Mutations in a minibinder designed against a lipocalin-like domain-containing protein

The target is a lipocalin-like domain-containing protein from a Marinimicrobia bacterium.

Target sequence: MKLFTILFTLMMMSCTISNESVINGAWQYVSGNYKSDDSTTNITSDDVKSIKIYSNNHYSLITQFVSSDNFFAHSGLFNLDGESYTESFKIHKNTEKIGKSETFRYELNNNQLIISNDYMREVWEKIEE

Starting binder sequence: MDDDDDDDDEELMKKAFELIKEMREKGVSEEDIRKVFEAGMYLYENAPSEELEEFIEEMRKAL

Here is the predicted structure of the unmutated complex.
């Protein structure tokens, strides 16, 4: 009885997927809410196309504005610690940002990544193959 | 977070979002607000911080 219970528990634990494993892959921007006090700007994938790719402890981001030729891209390291998500910039066109980090709160499941702070909330969706 | 450079970026983001609030309060269309928002995002990511600061000031003068 106890030995079988221990083996079953170990099997269930080995099936647990960590946030570090779930985040790996490609994600597309769905929407963003950006605010100051009672003023809110809502952006969707009709306005902005963006892909963020995570592999191990690295991320890459490319963003294009639909209505213009403008884009931005950057990459570096990422870290998940509790409910905190941190991007550390290694490659960035704005060279003032190289060596800096930005930290957000995050929520994550198999299909959705939400990144937020006091001024913004972004929803990202897993890109299925 | 304890880095002075991080505080400067947060203050710059606050200034940009405050400009958007002012534009909305003055009756600027949501379409024009979105264009300014996207230009601000572009400058924040692609240019030294003083270019976004200058953009914010020029837009505020036009209000």
């Amino acid at each position: 009885m106890k030995l079988f219970t221990i083996l079953f528990t170990l099997m269930m634990m080995s099936c647990t997927i960590s946030n570090e494993s779930v985040i790996n892959g490609a994600w597309q921007y769905v929407s963003g809410n950006y605010k100051s006090d009672d003023s809110t700007t809502n952006i969707t994938s009709d306005d902005v196309k963006s892909i963020k790719i995570y592999s191990n402890n690295h991320y890459s981001l490319i963003t294009q504005f639909v209505s213009s030729d403008n884009f931005f891209a950057h990459s570096g390291l990422f870290n998940l610690d509790g409910e905190s998500y941190t991007e550390s910039f290694k490659i960035h066109k704005n060279t003032e940002k190289i060596g800096k980090s930005e930290t957000f709160r995050y929520e994550l499941n198999n299909n959705q990544l939400i990144i937020s702070n006091d001024y913004m909330r972004e929803v990202w969706e897993k890109i299925e193959e | 977070m304890d880095d002075d450079d991080d505080d400067d970026d947060e203050e710059l983001m606050k200034k940009a979002f405050e400009l958007i609030k002012e534009m909305r309060e003055k009756g600027v269309s949501e379409e024009d607000i979105r264009k300014v928002f996207e230009a601000g995002m572009y400058l924040y990511e692609n240019a030294p911080s003083e270019e976004l600061e200058e953009f914010i000031e020029e837009m505020r003068k036009a209000l």

All structures and binding effects described here are inferred by computation rather than measured.

The first candidate mutates binder lysine 14 to tyrosine, arginine 34 to tyrosine and serine 49 to glutamine. The predicted consequence is greatly weakened binding relative to the reference, the best design so far and initially the starting sequence. Originally, Lys14 lies against target Tyr119, Arg34 forms a salt bridge with target Asp47, and Ser49 hydrogen-bonds to target Glu96. Tyrosine cannot supply that salt bridge, but the candidate has no reliable modelled placement, leaving the cause uncertain.

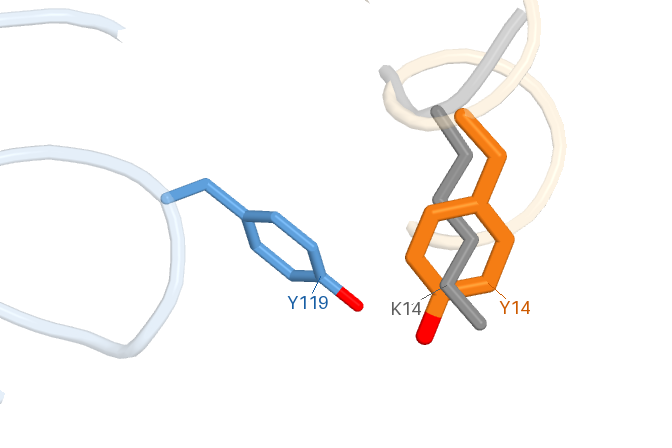
Lysine 14 to tyrosine, overlaid on the reference pose near target Tyr119, with the old side chain gray, the new one orange and target residues blue. Dashes in these pictures mark polar contacts in a single prediction; the description keeps to bonds found in a majority of the models.

The variant with phenylalanine 37 to leucine, proline 48 to leucine and serine 49 to glycine, set against the reference, is predicted to bind much more weakly. Its position on the target is unresolved. Binder Phe37, in helix 2, normally rests on target Tyr34, Thr41 and Ile43, which leucine may cover less well. Losing proline and introducing glycine could also loosen the turn into helix 3.

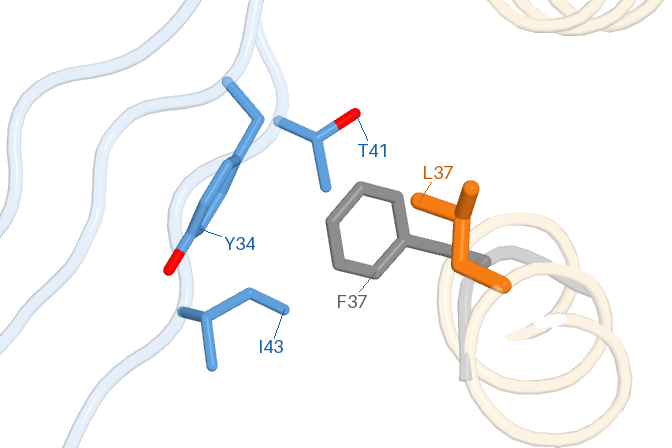
Phenylalanine 37 to leucine, overlaid on the reference pose near target Tyr34, Thr41 and Ile43.

Changing tyrosine 42 to isoleucine and glutamate 45 to glutamine seems to help predicted binding. Binder Tyr42 leans on target Asn70, whereas Ile42 also reaches Phe65 and Phe71, plausibly good partners for a branched hydrocarbon. Binder Gln45 sheds a charge while keeping glutamate's contacts with target Phe72, His92 and Asn94. Neither mutation can be credited alone, and both enter the reference.

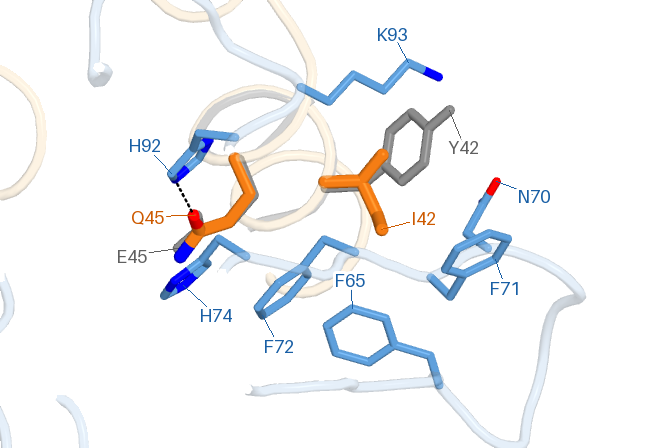
Tyrosine 42 to isoleucine and glutamate 45 to glutamine, near target Phe65, Asn70, Phe71, Phe72 and His92.

For phenylalanine 37 to leucine with glutamine 45 to leucine, the computed verdict is probably a far worse binder. No dependable complex emerges. Leucine cannot reproduce the side-chain hydrogen bond from binder Gln45 to target His92, and position 37 again loses its aromatic ring, so either mutation could be responsible.

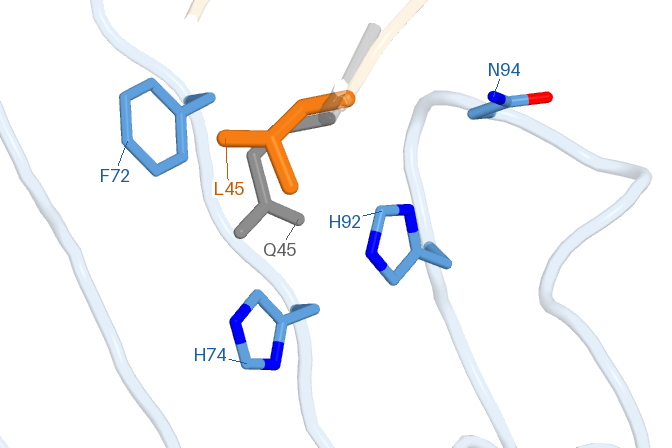
Glutamine 45 to leucine, near target Phe72, His74, His92 and Asn94.

The predicted consequence of glutamate 18 to arginine, tyrosine 44 to leucine and glutamate 50 to aspartate is sharply weakened binding. Binder Glu18 only grazes target Ser36, and Glu50 sits near the like-charged target Glu96. Binder Tyr44, however, hydrogen-bonds to target Lys97 and Glu102. Losing its hydroxyl is a plausible cause, although the candidate's placement is too uncertain to check.

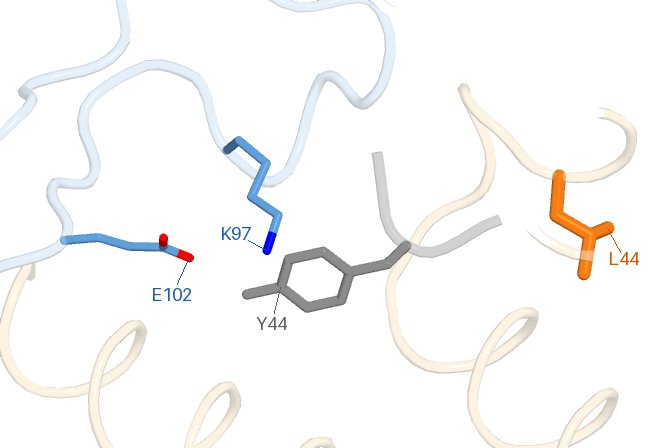
Tyrosine 44 to leucine, overlaid on the reference pose near target Lys97 and Glu102.

The variant with glutamate 10 to glutamine, glutamate 18 to arginine and phenylalanine 37 to tryptophan is a stronger predicted binder than the reference. In helix 1, Gln10 stays against target Tyr119 and Arg18 remains marginal. Binder Trp37 keeps target Tyr34 and Ile43 and exchanges Thr41 for Val48 and Phe65. The larger ring may cover this hydrophobic patch more fully, though its contribution is not isolated. All three mutations are carried forward.

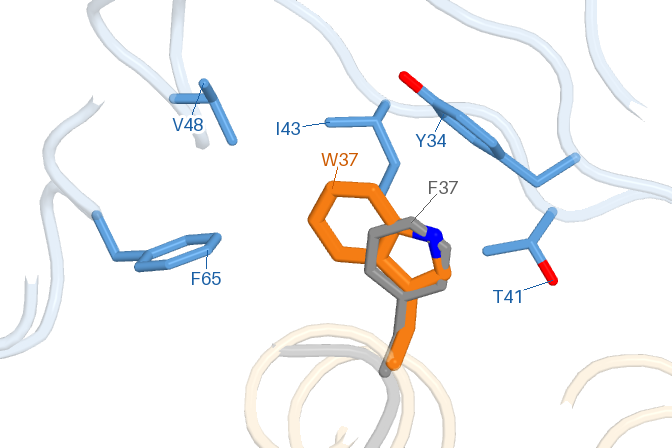
Phenylalanine 37 to tryptophan, near target Tyr34, Thr41, Ile43, Val48 and Phe65.

Changing arginine 24 to lysine and serine 49 to lysine seems to hurt predicted binding badly. Binder Arg24 hydrogen-bonds to target Ser39, Thr41 and the Thr40 backbone; lysine, lacking arginine's broad guanidinium group, loses Ser39. Binder Lys49 keeps the backbone bond to target Glu96 but loses serine's side-chain bond, despite offering a complementary charge.

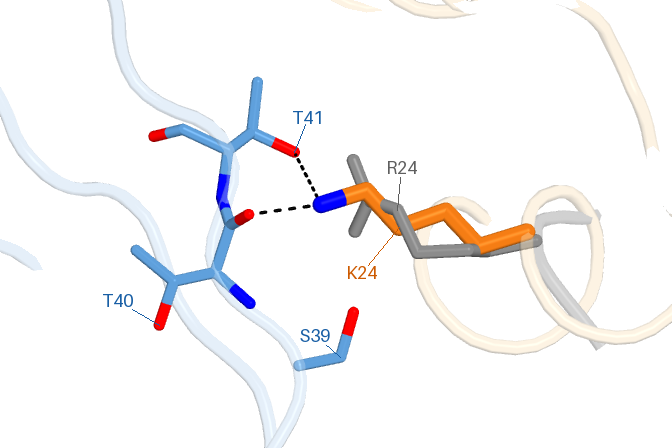
Arginine 24 to lysine, near target Ser39, Thr40 and Thr41.

Asparagine 46 to glutamine with proline 48 to lysine probably gives a much worse binder in the model. No bound arrangement is well supported. Binder Asn46, ending helix 2, hydrogen-bonds to the backbone of target Phe71 and lies against Lys93. A longer amide may overshoot, while removing proline may relax the adjoining loop.

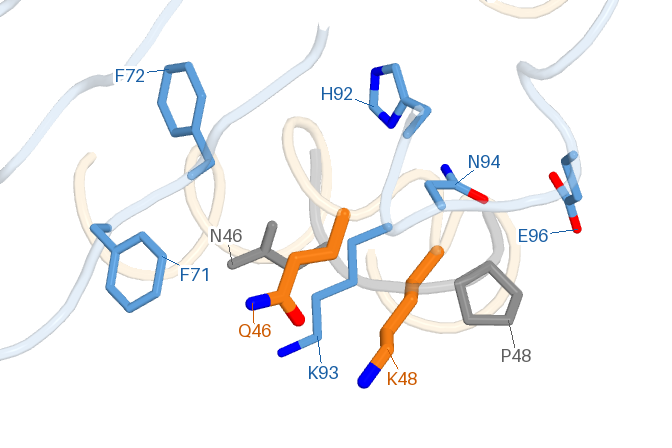
Asparagine 46 to glutamine and proline 48 to lysine, overlaid on the reference pose near target Phe71, Lys93, Asn94 and Glu96.

Combining aspartate 6 to glutamate, arginine 24 to lysine and serine 49 to lysine is predicted to weaken binding severely. The longer binder Glu6 gains a hydrogen bond to the backbone of target Thr103. That apparently cannot offset Lys24 losing target Ser39 and Thr41, and Lys49 again holding target Glu96 only through the binder backbone.

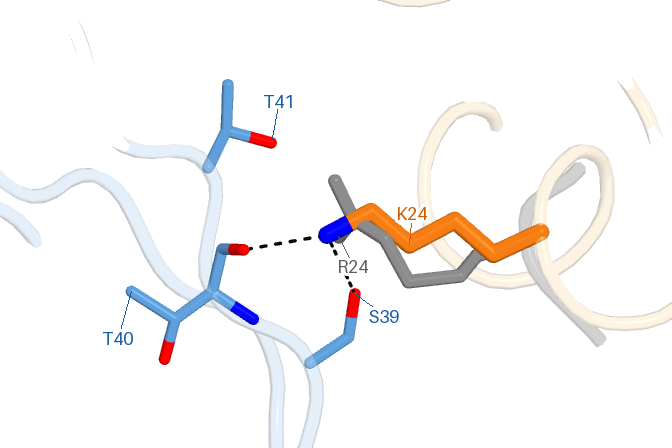
Arginine 24 to lysine, beside target Ser39, Thr40 and Thr41.

The variant with aspartate 6 to glutamate and tryptophan 37 to phenylalanine is predicted to bind about as well as the reference. Binder Glu6 reaches target Glu102 and the Thr103 backbone, while Phe37 loses target Val48 but keeps Tyr34, Ile43 and Phe65. Either the effects cancel or both rings serve similarly. The reference is retained.

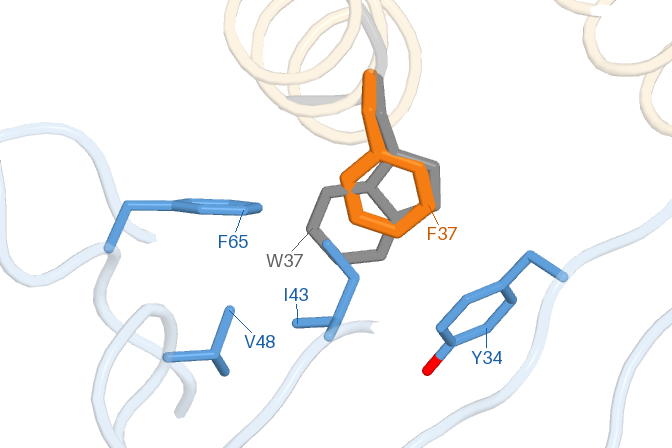
Tryptophan 37 to phenylalanine, near target Tyr34, Ile43, Val48 and Phe65.

Changing arginine 34 to lysine and alanine 47 to asparagine seems very harmful to predicted binding. The model cannot place this candidate with confidence. Lysine keeps the charge but may not match how binder Arg34 lies along target Ile43 and pairs with Asp47. Alternatively, asparagine may disturb the loop where the backbone of binder Ala47 bonds to target Asn94.

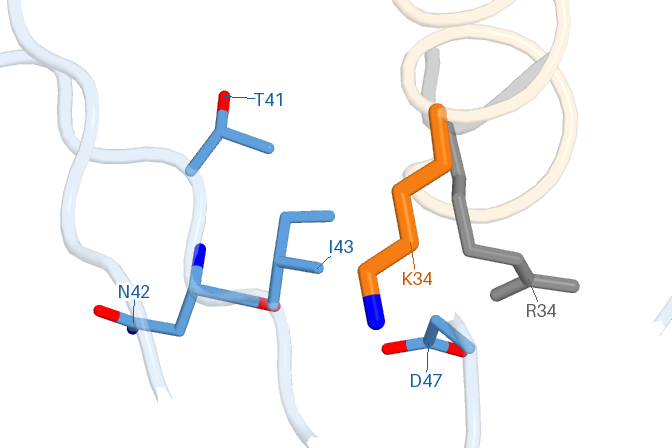
Arginine 34 to lysine, overlaid on the reference pose near target Thr41, Asn42, Ile43 and Asp47.

For arginine 24 to lysine with isoleucine 33 to valine, the computed verdict is probably a worse binder. Binder Lys24 again loses target Ser39, and residue 33 only brushes target Thr41 before and after. The decline is milder than when Lys24 accompanies Lys49, suggesting that replacing binder Ser49 carries its own cost.

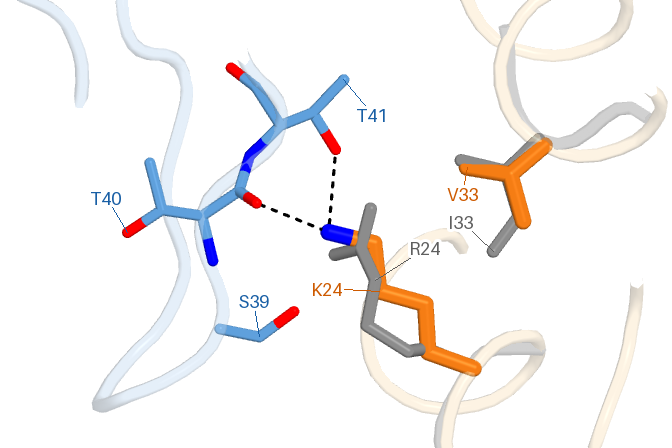
Arginine 24 to lysine and isoleucine 33 to valine, near target Ser39, Thr40 and Thr41.

The predicted consequence of aspartate 6 to glutamate, isoleucine 20 to leucine and arginine 24 to lysine is roughly preserved binding. Binder Lys24 keeps only its bond to the target Thr40 backbone, but Leu20 now settles against target Thr41, and Glu6 meets target Glu102 and Thr103. These gains may compensate for the missing arginine. The reference stands.

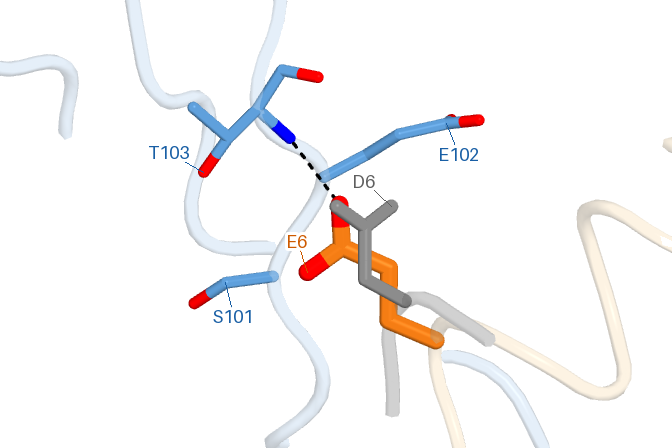
Aspartate 6 to glutamate, near target Ser101, Glu102 and Thr103.

The variant with aspartate 6 to glutamate, arginine 18 to phenylalanine and arginine 24 to histidine is a far weaker predicted binder than the reference. Binder His24 still bonds to target Thr40 and Thr41 but merely touches Ser39. Binder Glu6 finds no lasting partner, Phe18 stays peripheral, and Gln10 and Met13 leave target Tyr119. The shorter histidine may shift helix 1, although these contacts do not single out a cause.

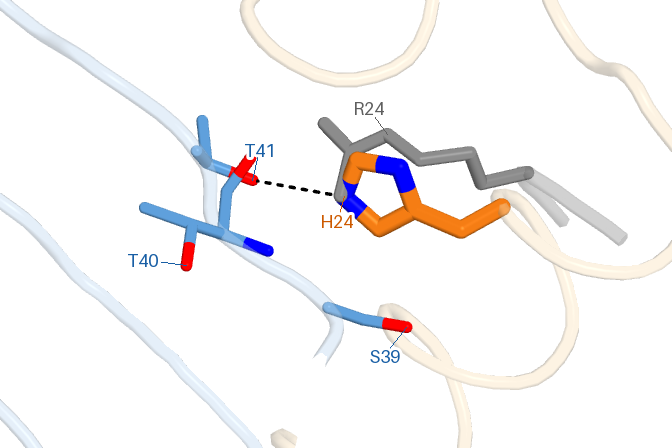
Arginine 24 to histidine, near target Ser39, Thr40 and Thr41.

Changing arginine 24 to methionine, asparagine 46 to aspartate and serine 49 to threonine seems to damage predicted binding heavily. The bound position is again uncertain. Methionine lacks the hydrogen-bond donors of binder Arg24, aspartate cannot donate to the backbone of target Phe71, and threonine's extra methyl may crowd target Glu96.

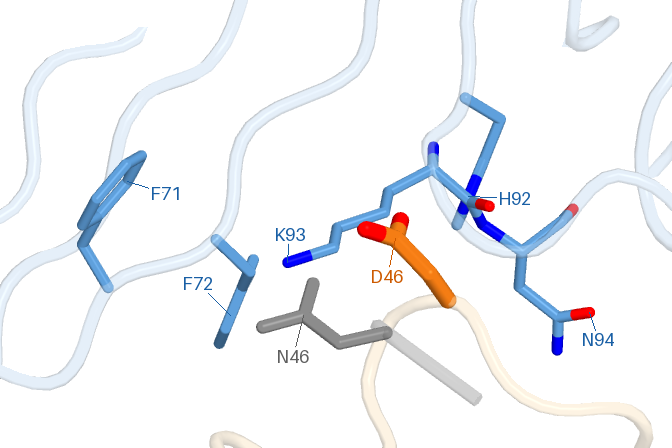
Asparagine 46 to aspartate, overlaid on the reference pose near target Phe71, Phe72, His92, Lys93 and Asn94.

Arginine 18 to glutamate, isoleucine 42 to tyrosine and glutamine 45 to glutamate probably amount to a neutral change in predicted binding. All three restore starting residues. Binder Tyr42 contacts target Phe65 and Asn70 as isoleucine does, Glu45 keeps the bonds to target His92 and Asn94, and Glu18 stays marginal. The earlier advantage of Ile42 with Gln45 may therefore depend on the surrounding sequence. The reference is unchanged.

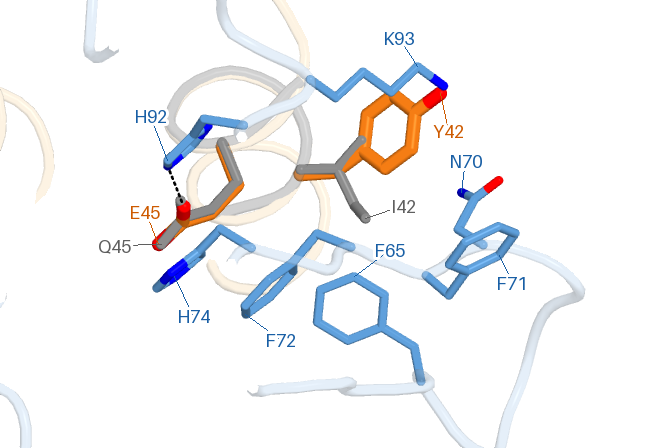
Isoleucine 42 to tyrosine and glutamine 45 to glutamate, near target Phe65, Asn70, Phe72 and His92.

The best design overall is the sixth candidate, which carries Gln10, Arg18, Trp37, Ile42 and Gln45. It has a confidently modelled interface and is predicted to bind better than the starting design.

Final binder sequence: MDDDDDDDDQELMKKAFRLIKEMREKGVSEEDIRKVWEAGMILYQNAPSEELEEFIEEMRKAL

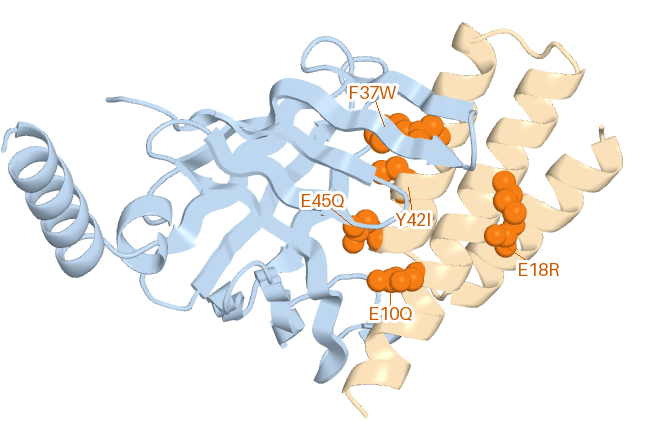
The final complex, with the target pale blue, the binder pale orange and side chains that differ from the start as orange spheres.

The predictions favor an aromatic residue, tryptophan or phenylalanine, at binder position 37 against target Tyr34, Ile43 and Phe65. Beside this patch, they favor binder Arg34 for target Asp47, and binder Arg24 for target Ser39, Thr40 and Thr41. Lysine at 24 is tolerated only alongside Leu20 and Glu6. Binder helix 1 also covers target Tyr119, notably through Lys14 and the untested Phe17.

From the end of helix 2 into helix 3, the predictions favor precise hydrogen bonding: binder Tyr44 to target Lys97 and Glu102, glutamine or glutamate at 45 to target His92, Asn46 to the target Phe71 backbone, and Ser49 to target Glu96, with binder Ala47 and Pro48 preserved between them. Binder position 42 accepts isoleucine or tyrosine, and 18 accepts either charge. The predictions disfavor leucine at 37, 44 or 45 and every tested replacement of residues 34 and 46 through 49, although these mutations always come in combination, so their individual costs remain inferences.